Reading a nanobody interface on a YCII-related domain

Start with a lysine. It sits near the end of a helix on the target, just before a loop glycine, and the starting binder treats it in two ways at once: an aspartate pairs with its charge while an arginine of the same charge sits close by. The target is a YCII-related domain-containing protein from a Gammaproteobacteria bacterium, and the binder is a nanobody of 122 residues. Structures and binding outcomes alike are computed here, sensible estimates from a structure prediction model that no experiment has checked.

Target sequence: MFVIELIYKASLEDIDAHMGAHVRFLNKYYAAGNFLVSGRKIPREGGIILSVGKNLEEIEAIVLEDPFCKHGLADFRIQALSRLPRGS
Starting nanobody: QVQLVESGGGLVQPGGSLRLSCAASGFTGDILQMGWYRQAPGKQRELVARFDVYGDDDYADSVKGRFTISGDNAKNTVYLQMNSLKPEDTAVYYCNAHGVTRGTRTELFNYWGQGTQVTVSS

This is the structural model for those sequences.
Amino acid sequence: MFVIELIYKASLEDIDAHMGAHVRFLNKYYAAGNFLVSGRKIPREGGIILSVGKNLEEIEAIVLEDPFCKHGLADFRIQALSRLPRGS
Amino acid sequence: QVQLVESGGGLVQPGGSLRLSCAASGFTGDILQMGWYRQAPGKQRELVARFDVYGDDDYADSVKGRFTISGDNAKNTVYLQMNSLKPEDTAVYYCNAHGVTRGTRTELFNYWGQGTQVTVSS
């Protein structure tokens, strides 16, 4: 499991100009079953996506498809997590 | 210190050709993606061409068949071959790269070059 953090490196005007494409990207990977939840940071300096995937390389490939990545609007951090058992 | 340095811009007549180069230096990790973007006065910066290690080349519709992106991994350099140039291709062309470092966590950093002017004028 992975936490993907977006750190905006562009004005909110530029971010908003690409927001529609970014939402379509999110919906693609929600539908594929990778993205579990995502949210905008408060204050509005980036975002966080919780994702599953086979390995780090899959998550890197997904991130490179993000319009905020494609257009150089954000840096990204990817933290791998081991899932803790929930009474398994 | 990471640097992206563009070269090869200039003035050219319609129908002409230019080759842009972008040399990357100072990266301590891998480069996952490199690409070319352009910005005309009063317009937003737009993707021209990019490639990454996990996918196919990506081109703006307006340049398909005329522009070709290529790379030289031995030199950490990306090229944009621009053929059949049109006045609407006039812009500042920027190199962009996403580098990755992998340690306790993975970090993808975005870098931009300073830009090179391309002017297509009769």
């Amino acid at each position: 499991m992975f936490v993907i953090e977006l750190i905006y490196k562009a004005s909110l005007e530029d971010i908003d100009a690409h927001m529609g494409a970014h939402v379509r990207f999110l919906n693609k990977y929600y539908a594929a079953g990778n993205f579990l939840v995502s949210g905008r940071k408060i204050p509005r300096e980036g975002g966080i996506i919780l994702s599953v995937g086979k390995n780090l390389e899959e998550i890197e490939a997904i991130v490179l498809e993000d319009p905020f990545c494609k257009h150089g609007l954000a840096d990204f951090r990817i933290q791998a997590l081991s899932r803790l058992p929930r009474g398994s | 210190q990471v640097q992206l340095v563009e070269s090869g811009g200039g003035l050219v007549q319609p129908g002409g050709s230019l080759r842009l180069s972008c040399a990357a230096s100072g990266f301590t990790g891998d480069i996952l993606q490199m690409g070319w973007y352009r910005q005309a006065p009063g317009k937003q910066r737009e993707l021209v061409a990019r490639f990454d290690v996990y996918g196919d080349d990506d081109y703006a519709d307006s340049v398909k068949g005329r522009f070709t992106i290529s790379g030289d991994n031995a030199k950490n350099t990306v090229y944009l071959q621009m053929n059949s140039l049109k006045p609407e291709d006039t812009a500042v062309y920027y190199c962009n790269a996403h580098g990755v470092t992998r340690g306790t966590r993975t970090e993808l950093f975005n870098y931009w070059g300073q830009g090179t002017q391309v002017t297509v004028s009769s």

Numbering runs sequentially along each chain, not by an antibody scheme. The lysine is target Lys70, its partner is binder Asp58 and the nearby like charge is binder Arg50. Around it, three features organise the site. Target Leu64 gives a greasy patch under the first two binder loops (CDR1 and CDR2). Target Glu60 forms a salt bridge with binder Arg102. The target strand from Ala74 to Gln79 runs beside the third loop (CDR3), where binder Thr106 and Leu108 bond backbone to backbone with target Ile78 and Phe76.

Every swap below is in the binder, and p.Arg105Lys means that its arginine 105 becomes lysine. Each round starts from the incumbent, the best design so far. Before reading past the swap, try to guess the result.

Round 1. The swap is p.Arg105Lys, in CDR3. It is predicted to bind much worse, and the starting design remains the incumbent. Arg105 packs on target Arg77 and Gln79, with its positive charge close to that of Arg77. Lysine keeps the charge, so it probably offers no relief from the repulsion. That alone does not account for so large a loss, and the model finds no placement for the variant that it trusts.

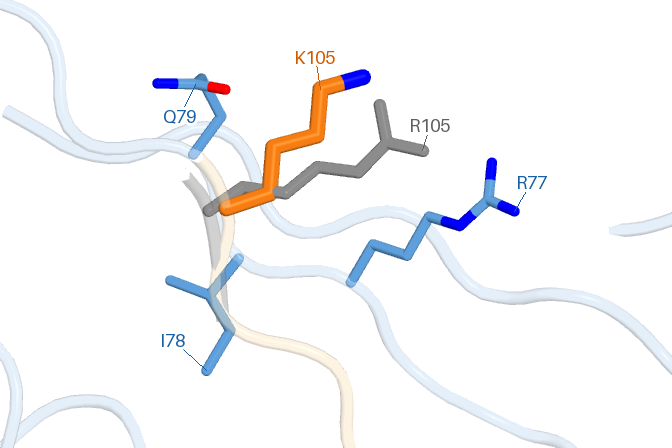
Close-up of p.Arg105Lys, with the old side chain in gray, the new one in orange and target residues Arg77, Ile78 and Gln79 in blue. Here and below, any dashes link polar atoms that lie close in one sampled model; the text counts only contacts that most of the models share.

Round 2. Next comes p.Arg102Tyr, also in CDR3. The modelled interaction gets much weaker, so the swap is dropped. In the incumbent, Arg102 forms a salt bridge with target Glu60. Tyrosine is polar and aromatic but carries no positive charge, and losing that charge pairing is a likely part of the cost. No reliable pose shows what tyrosine would do instead.

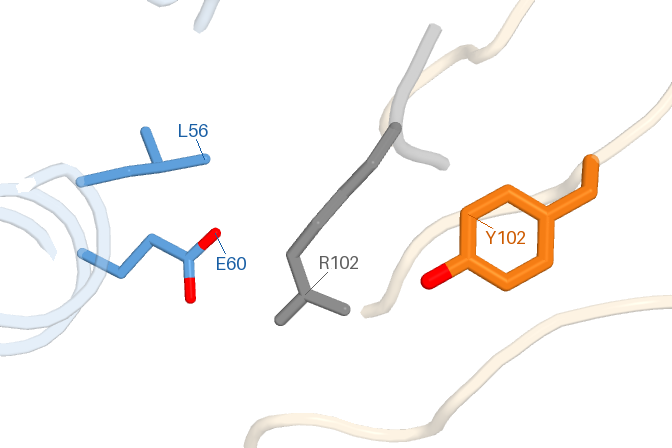
Close-up of p.Arg102Tyr, the variant laid onto the earlier design's pose, with target residues Leu56 and Glu60.

Round 3. Now the change moves to CDR2, with p.Asp52Gln. The predicted effect is strongly negative, and the incumbent stands. Asp52 packs on target Leu64 and has no listed charge partner on the target. Glutamine is longer and uncharged, but the contacts do not say which difference matters, and the variant's own placement is too uncertain to help.

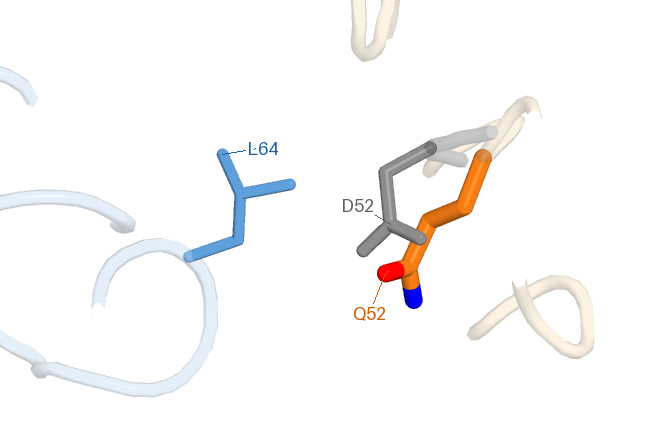
Close-up of p.Asp52Gln beside target Leu64.

Round 4. Position 102 returns with p.Arg102Leu. This too is predicted to bind much worse, leaving the starting design in place. Leucine is greasy where tyrosine was polar and aromatic, yet neither can form the salt bridge that Arg102 makes with target Glu60. The shared loss suggests that the positive charge matters here.

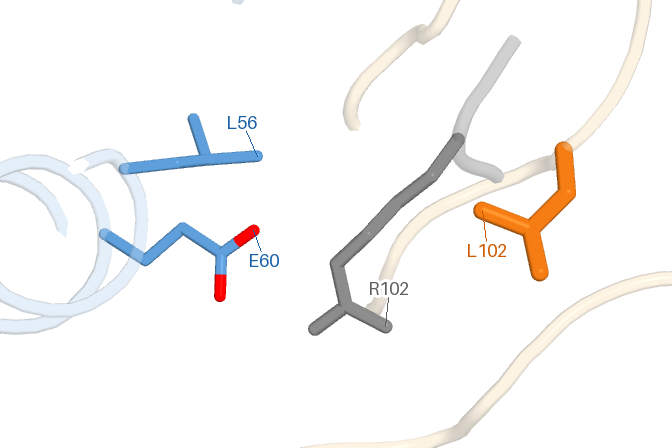
Close-up of p.Arg102Leu, the variant laid onto the earlier design's pose, with target residues Leu56 and Glu60.

Round 5. The swap is p.Val100Phe, in CDR3. Predicted binding becomes much worse, and the incumbent does not change. Val100 only grazes target Glu60, so little direct contact is at stake. Phenylalanine is much larger, and its bulk may be hard to accommodate, but without a dependable pose this stays a guess.

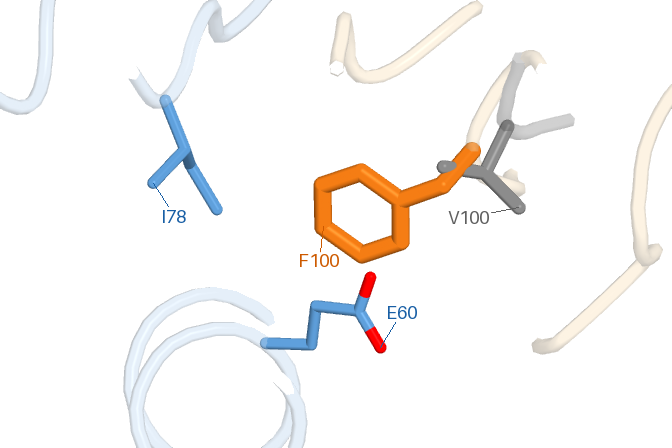
Close-up of p.Val100Phe, with target residues Glu60 and Ile78.

Round 6. Two CDR3 swaps arrive together, p.Thr104Ser and p.Leu108Met. The predicted effect is close to neutral, and the pair is not carried forward. Ser104 gains a hydrogen bond from its backbone to target Gln79. Met108 keeps the backbone pairing with target Phe76 and packs on Glu60, Val63 and Leu64. Elsewhere, the side chains of Arg50 and Asn110 lose hydrogen bonds to the target backbone at Leu64 and Gly72, and Trp112 no longer packs on Gly72. Gains and losses may roughly cancel, though the two swaps cannot be judged separately.

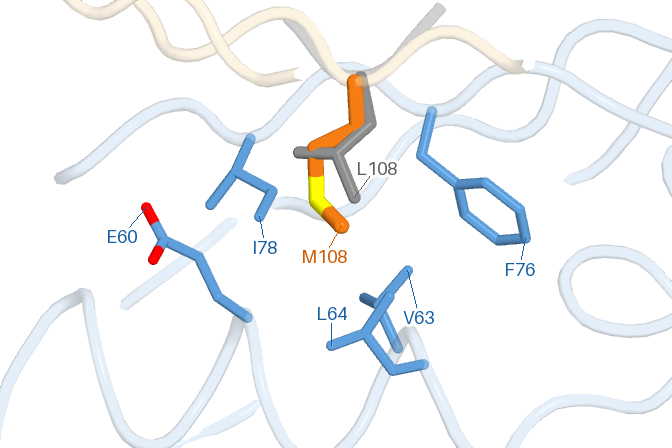
Close-up of p.Leu108Met, with target residues Glu60, Val63, Leu64, Phe76 and Ile78.

Round 7. A single swap follows, p.Phe109Thr, again in CDR3. It is predicted to bind better and becomes the incumbent. Both the old and new residues touch target Asp75 only lightly. Nearby, binder Leu47 now packs on target His71 and Leu108 on Phe76, while Arg50 loses its hydrogen bond to the Leu64 backbone, Tyr54 its packing on Glu57, and Glu107 its salt bridge with Arg77. This mixed tally does not explain the gain. Threonine is smaller and more polar, which may suit a spot where a large greasy ring found little to pack on.

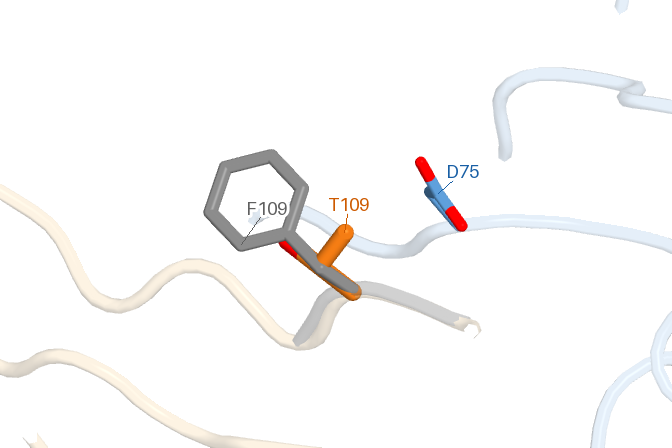
Close-up of p.Phe109Thr beside target Asp75.

Round 8. On the new incumbent, CDR1 receives p.Leu32Tyr. The modelled interaction gets much weaker, and the swap is rejected. Leu32 packs on target Glu60 and Leu64. Tyrosine is larger and adds a polar hydroxyl, so it may fit less well against the greasy Leu64, but the model gives no firm placement to confirm this.

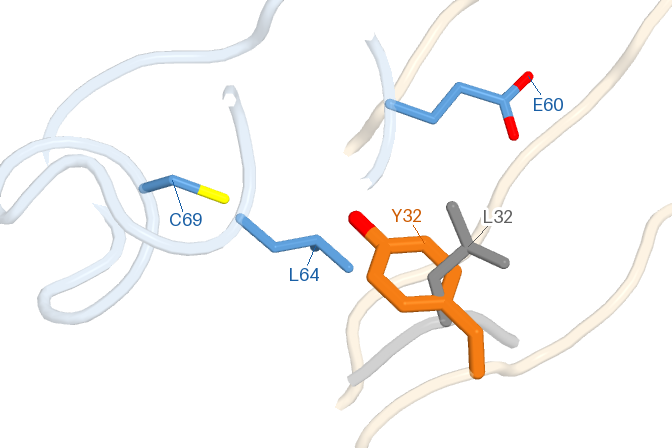
Close-up of p.Leu32Tyr, with target residues Glu60, Leu64 and Cys69.

Round 9. Two swaps come together, p.Asp58Trp in CDR2 and p.Thr109Tyr in CDR3. The predicted effect is strongly negative, so neither is kept. Asp58 holds the salt bridge with target Lys70, which uncharged tryptophan cannot form. Thr109 barely meets target Asp75, and tyrosine puts a large ring back at that position. Loss of the charge pair is a plausible contributor, but the round cannot divide the blame.

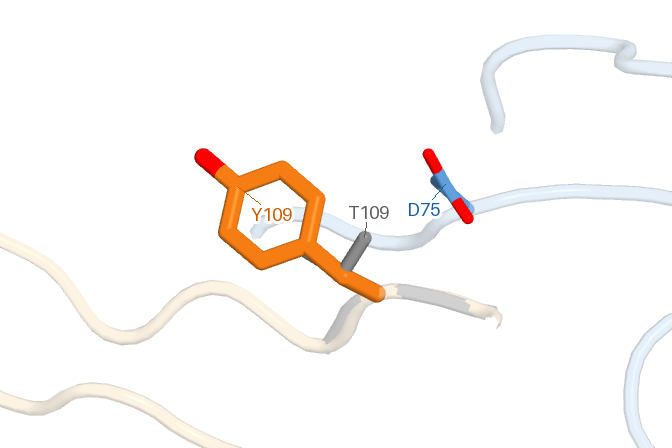
Close-up of p.Thr109Tyr beside target Asp75.

Round 10. The next swap is p.Gln33Tyr, in CDR1. It is predicted to bind much worse, and the incumbent is unchanged. Gln33 packs on target Leu64. Tyrosine brings a bulkier aromatic side chain, and size may be the difficulty, although no trustworthy pose shows a clash.

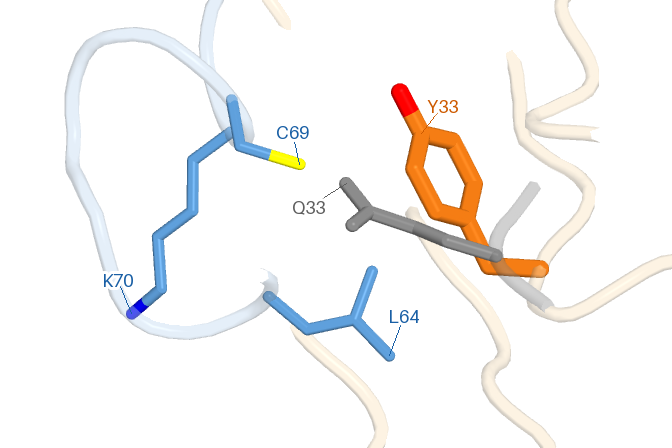
Close-up of p.Gln33Tyr, with target residues Leu64, Cys69 and Lys70.

Round 11. In CDR2, the swap is p.Asp57Ile. The modelled interaction gets stronger, and this design takes over as the incumbent, with Thr109 retained. Neither aspartate nor isoleucine at position 57 has a steady contact with the target. Leu32 even stops packing on target Glu60, and Gln33 on Leu64. The contacts therefore leave the improvement unexplained, and any benefit would have to be indirect.

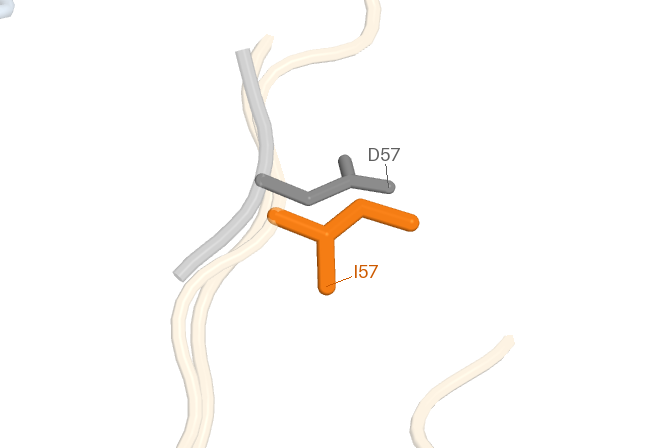
Close-up of p.Asp57Ile, where no target residue is close enough to be drawn.

Round 12. CDR3 now takes two glycines, p.Thr104Gly and p.Leu108Gly. Together they are predicted to bind much worse, and both are discarded. Thr104 only brushes target Gln79, whereas Leu108 packs on Phe76 and pairs with it backbone to backbone. Glycine has no side chain with which to keep that packing, which may contribute to the loss. The separate effects remain unknown.

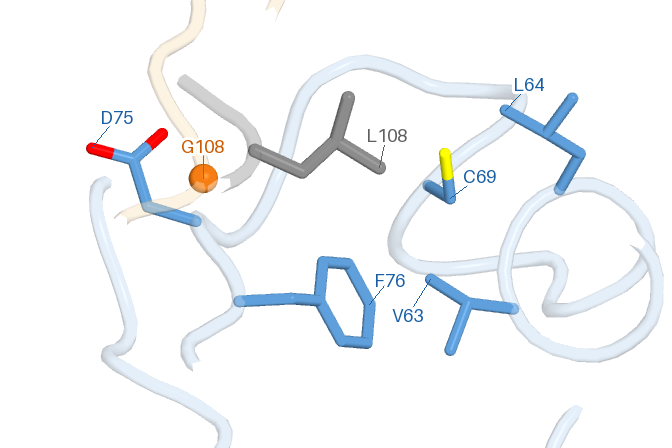
Close-up of p.Leu108Gly, the variant laid onto the earlier design's pose, with target residues Val63, Leu64, Cys69, Asp75 and Phe76.

Round 13. The swap p.Glu107Arg reverses a charge in CDR3. Its predicted effect is strongly negative, and the incumbent holds. Glu107 packs on target Arg77, although the salt bridge seen in the starting design is no longer listed. Arginine would bring a positive charge towards another positive charge, so repulsion is a reasonable inference.

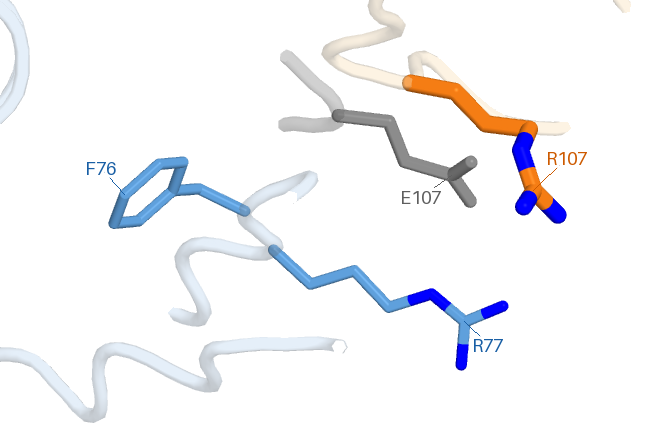
Close-up of p.Glu107Arg, the variant laid onto the earlier design's pose, with target residues Phe76 and Arg77.

Round 14. Another pair follows, p.Asp58Glu in CDR2 and p.Thr106Phe in CDR3. Predicted binding falls sharply, and neither swap goes forward. Asp58 forms its salt bridge with target Lys70. Thr106 packs on Leu56 and Ile78 and shares a backbone pairing with Ile78. Glutamate keeps the negative charge but is longer, while phenylalanine is far bulkier than threonine. Either change in size could be to blame, and this round cannot separate them.

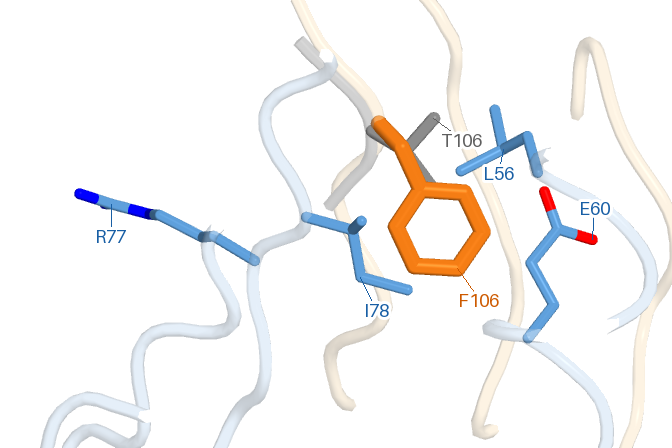
Close-up of p.Thr106Phe, with target residues Leu56, Glu60, Arg77 and Ile78.

Round 15. p.Gln33Tyr is made again, this time with Ile57 present. Again it is predicted to bind much worse, and the incumbent stays. Here the Gln33 side chain hydrogen-bonds to the target backbone at Cys69. Tyrosine is polar too, so polarity alone does not make it a substitute. Its greater bulk remains a possible reason in both backgrounds.

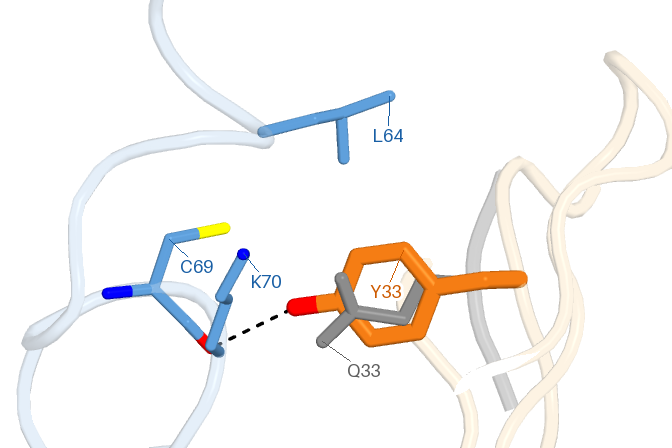
Close-up of p.Gln33Tyr in the later design, with target residues Leu64, Cys69 and Lys70.

Round 16. Two CDR3 swaps are combined, p.His98Val and p.Arg105Pro. The pair is predicted to bind much better and becomes the incumbent. His98 gives up a side-chain hydrogen bond to the Cys69 backbone, and Val98 touches that residue only lightly. Pro105 packs on target Arg77 and Gln79 without a like charge beside Arg77. Leu108 gains packing on Val63, while Tyr37, Thr106 and Glu107 lose packing on Lys70, Ile78 and Arg77 respectively. Removing the repulsion may help, but the gain belongs to the pair, as neither swap is tested alone.

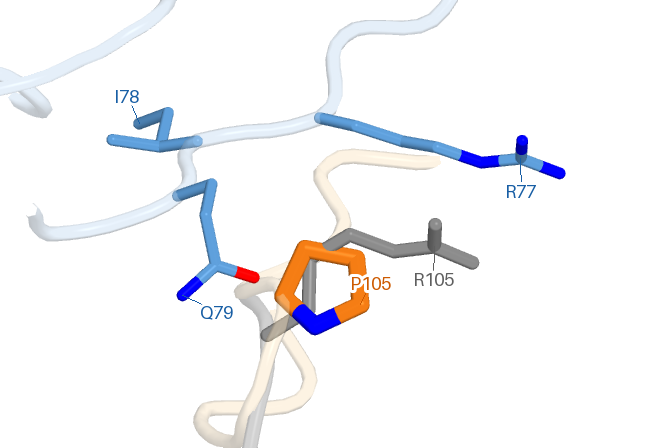
Close-up of p.Arg105Pro, with target residues Arg77, Ile78 and Gln79.

Round 17. The swap is p.Leu108Asp. The modelled interaction becomes much weaker, and the incumbent is kept. Leu108 packs on target Val63 and pairs through its backbone with Phe76. Aspartate replaces a greasy side chain with a charged one, a poor match for Val63 and a likely reason for the loss.

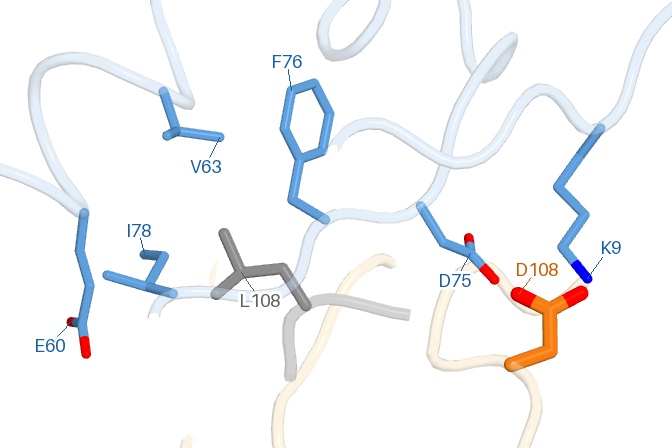
Close-up of p.Leu108Asp, the variant laid onto the earlier design's pose, with target residues Lys9, Glu60, Val63, Asp75, Phe76 and Ile78.

Round 18. At the neighbouring strand contact, the swap is p.Thr106Met. It is predicted to bind much worse and is not adopted. Thr106 packs on target Leu56 and bonds backbone to backbone with Ile78. Methionine is longer and greasier. Since Leu56 is itself greasy, added bulk is a likelier problem than poor chemical match, though no settled pose shows it.

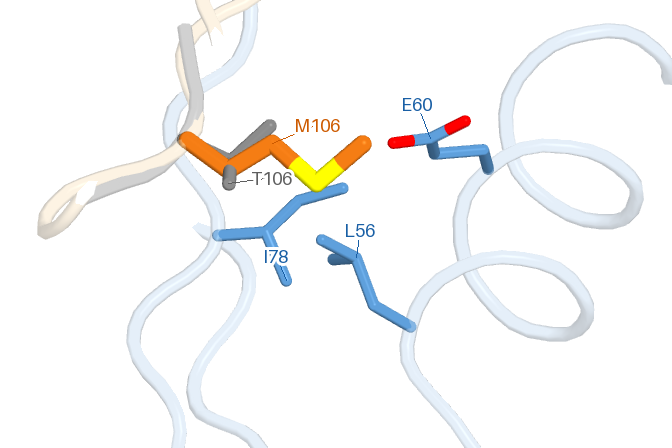
Close-up of p.Thr106Met, the variant laid onto the earlier design's pose, with target residues Leu56, Glu60 and Ile78.

The overall best is therefore the design from round 16, which carries p.Asp57Ile, p.His98Val, p.Arg105Pro and p.Phe109Thr. It is predicted to bind much better than the starting nanobody.

Best design: QVQLVESGGGLVQPGGSLRLSCAASGFTGDILQMGWYRQAPGKQRELVARFDVYGDIDYADSVKGRFTISGDNAKNTVYLQMNSLKPEDTAVYYCNAVGVTRGTPTELTNYWGQGTQVTVSS

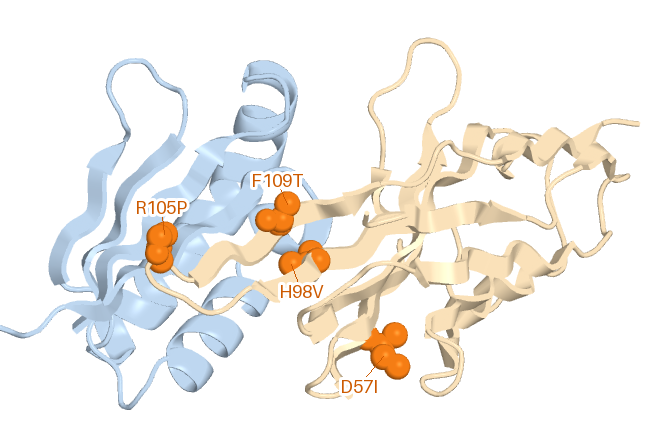
The whole final complex, with the target in pale blue, the binder in pale orange and the side chains that differ from the start as orange spheres.

What does this target want from a binder? The predictions favor charge pairing at the helices. Position 102 needs a positive side chain for target Glu60, since tyrosine and leucine each fail there alone. Position 58 appears to want aspartate opposite Lys70, though both of its replacements were tested alongside another swap.

Along the target strand, the predictions favor a compact threonine at 106: methionine fails alone, and phenylalanine fails as part of a pair. Position 108 suits a greasy side chain. Aspartate fails there alone, glycine fails in a pair, and methionine is tolerated in a pair. Near target Arg77, extra positive charge looks unwise. Lysine at 105 and arginine at 107 both fail, while proline at 105 belongs to the most successful pair, with valine at 98 sharing the credit.

Around target Leu64 and Cys69, the safest predicted choices are the original Leu32, Gln33 and Asp52. Tyrosine is a poor choice at 32 and 33, as is glutamine at 52. Valine at 100 is also best left alone, at least in preference to phenylalanine.

Finally, a residue need not touch the target much to matter. Threonine at 109 and isoleucine at 57 each help alone, with little or no direct contact to explain it. The predictions favor keeping the charge pairs and the strand pairing, avoiding added bulk where the fit seems close, and testing quiet positions one at a time.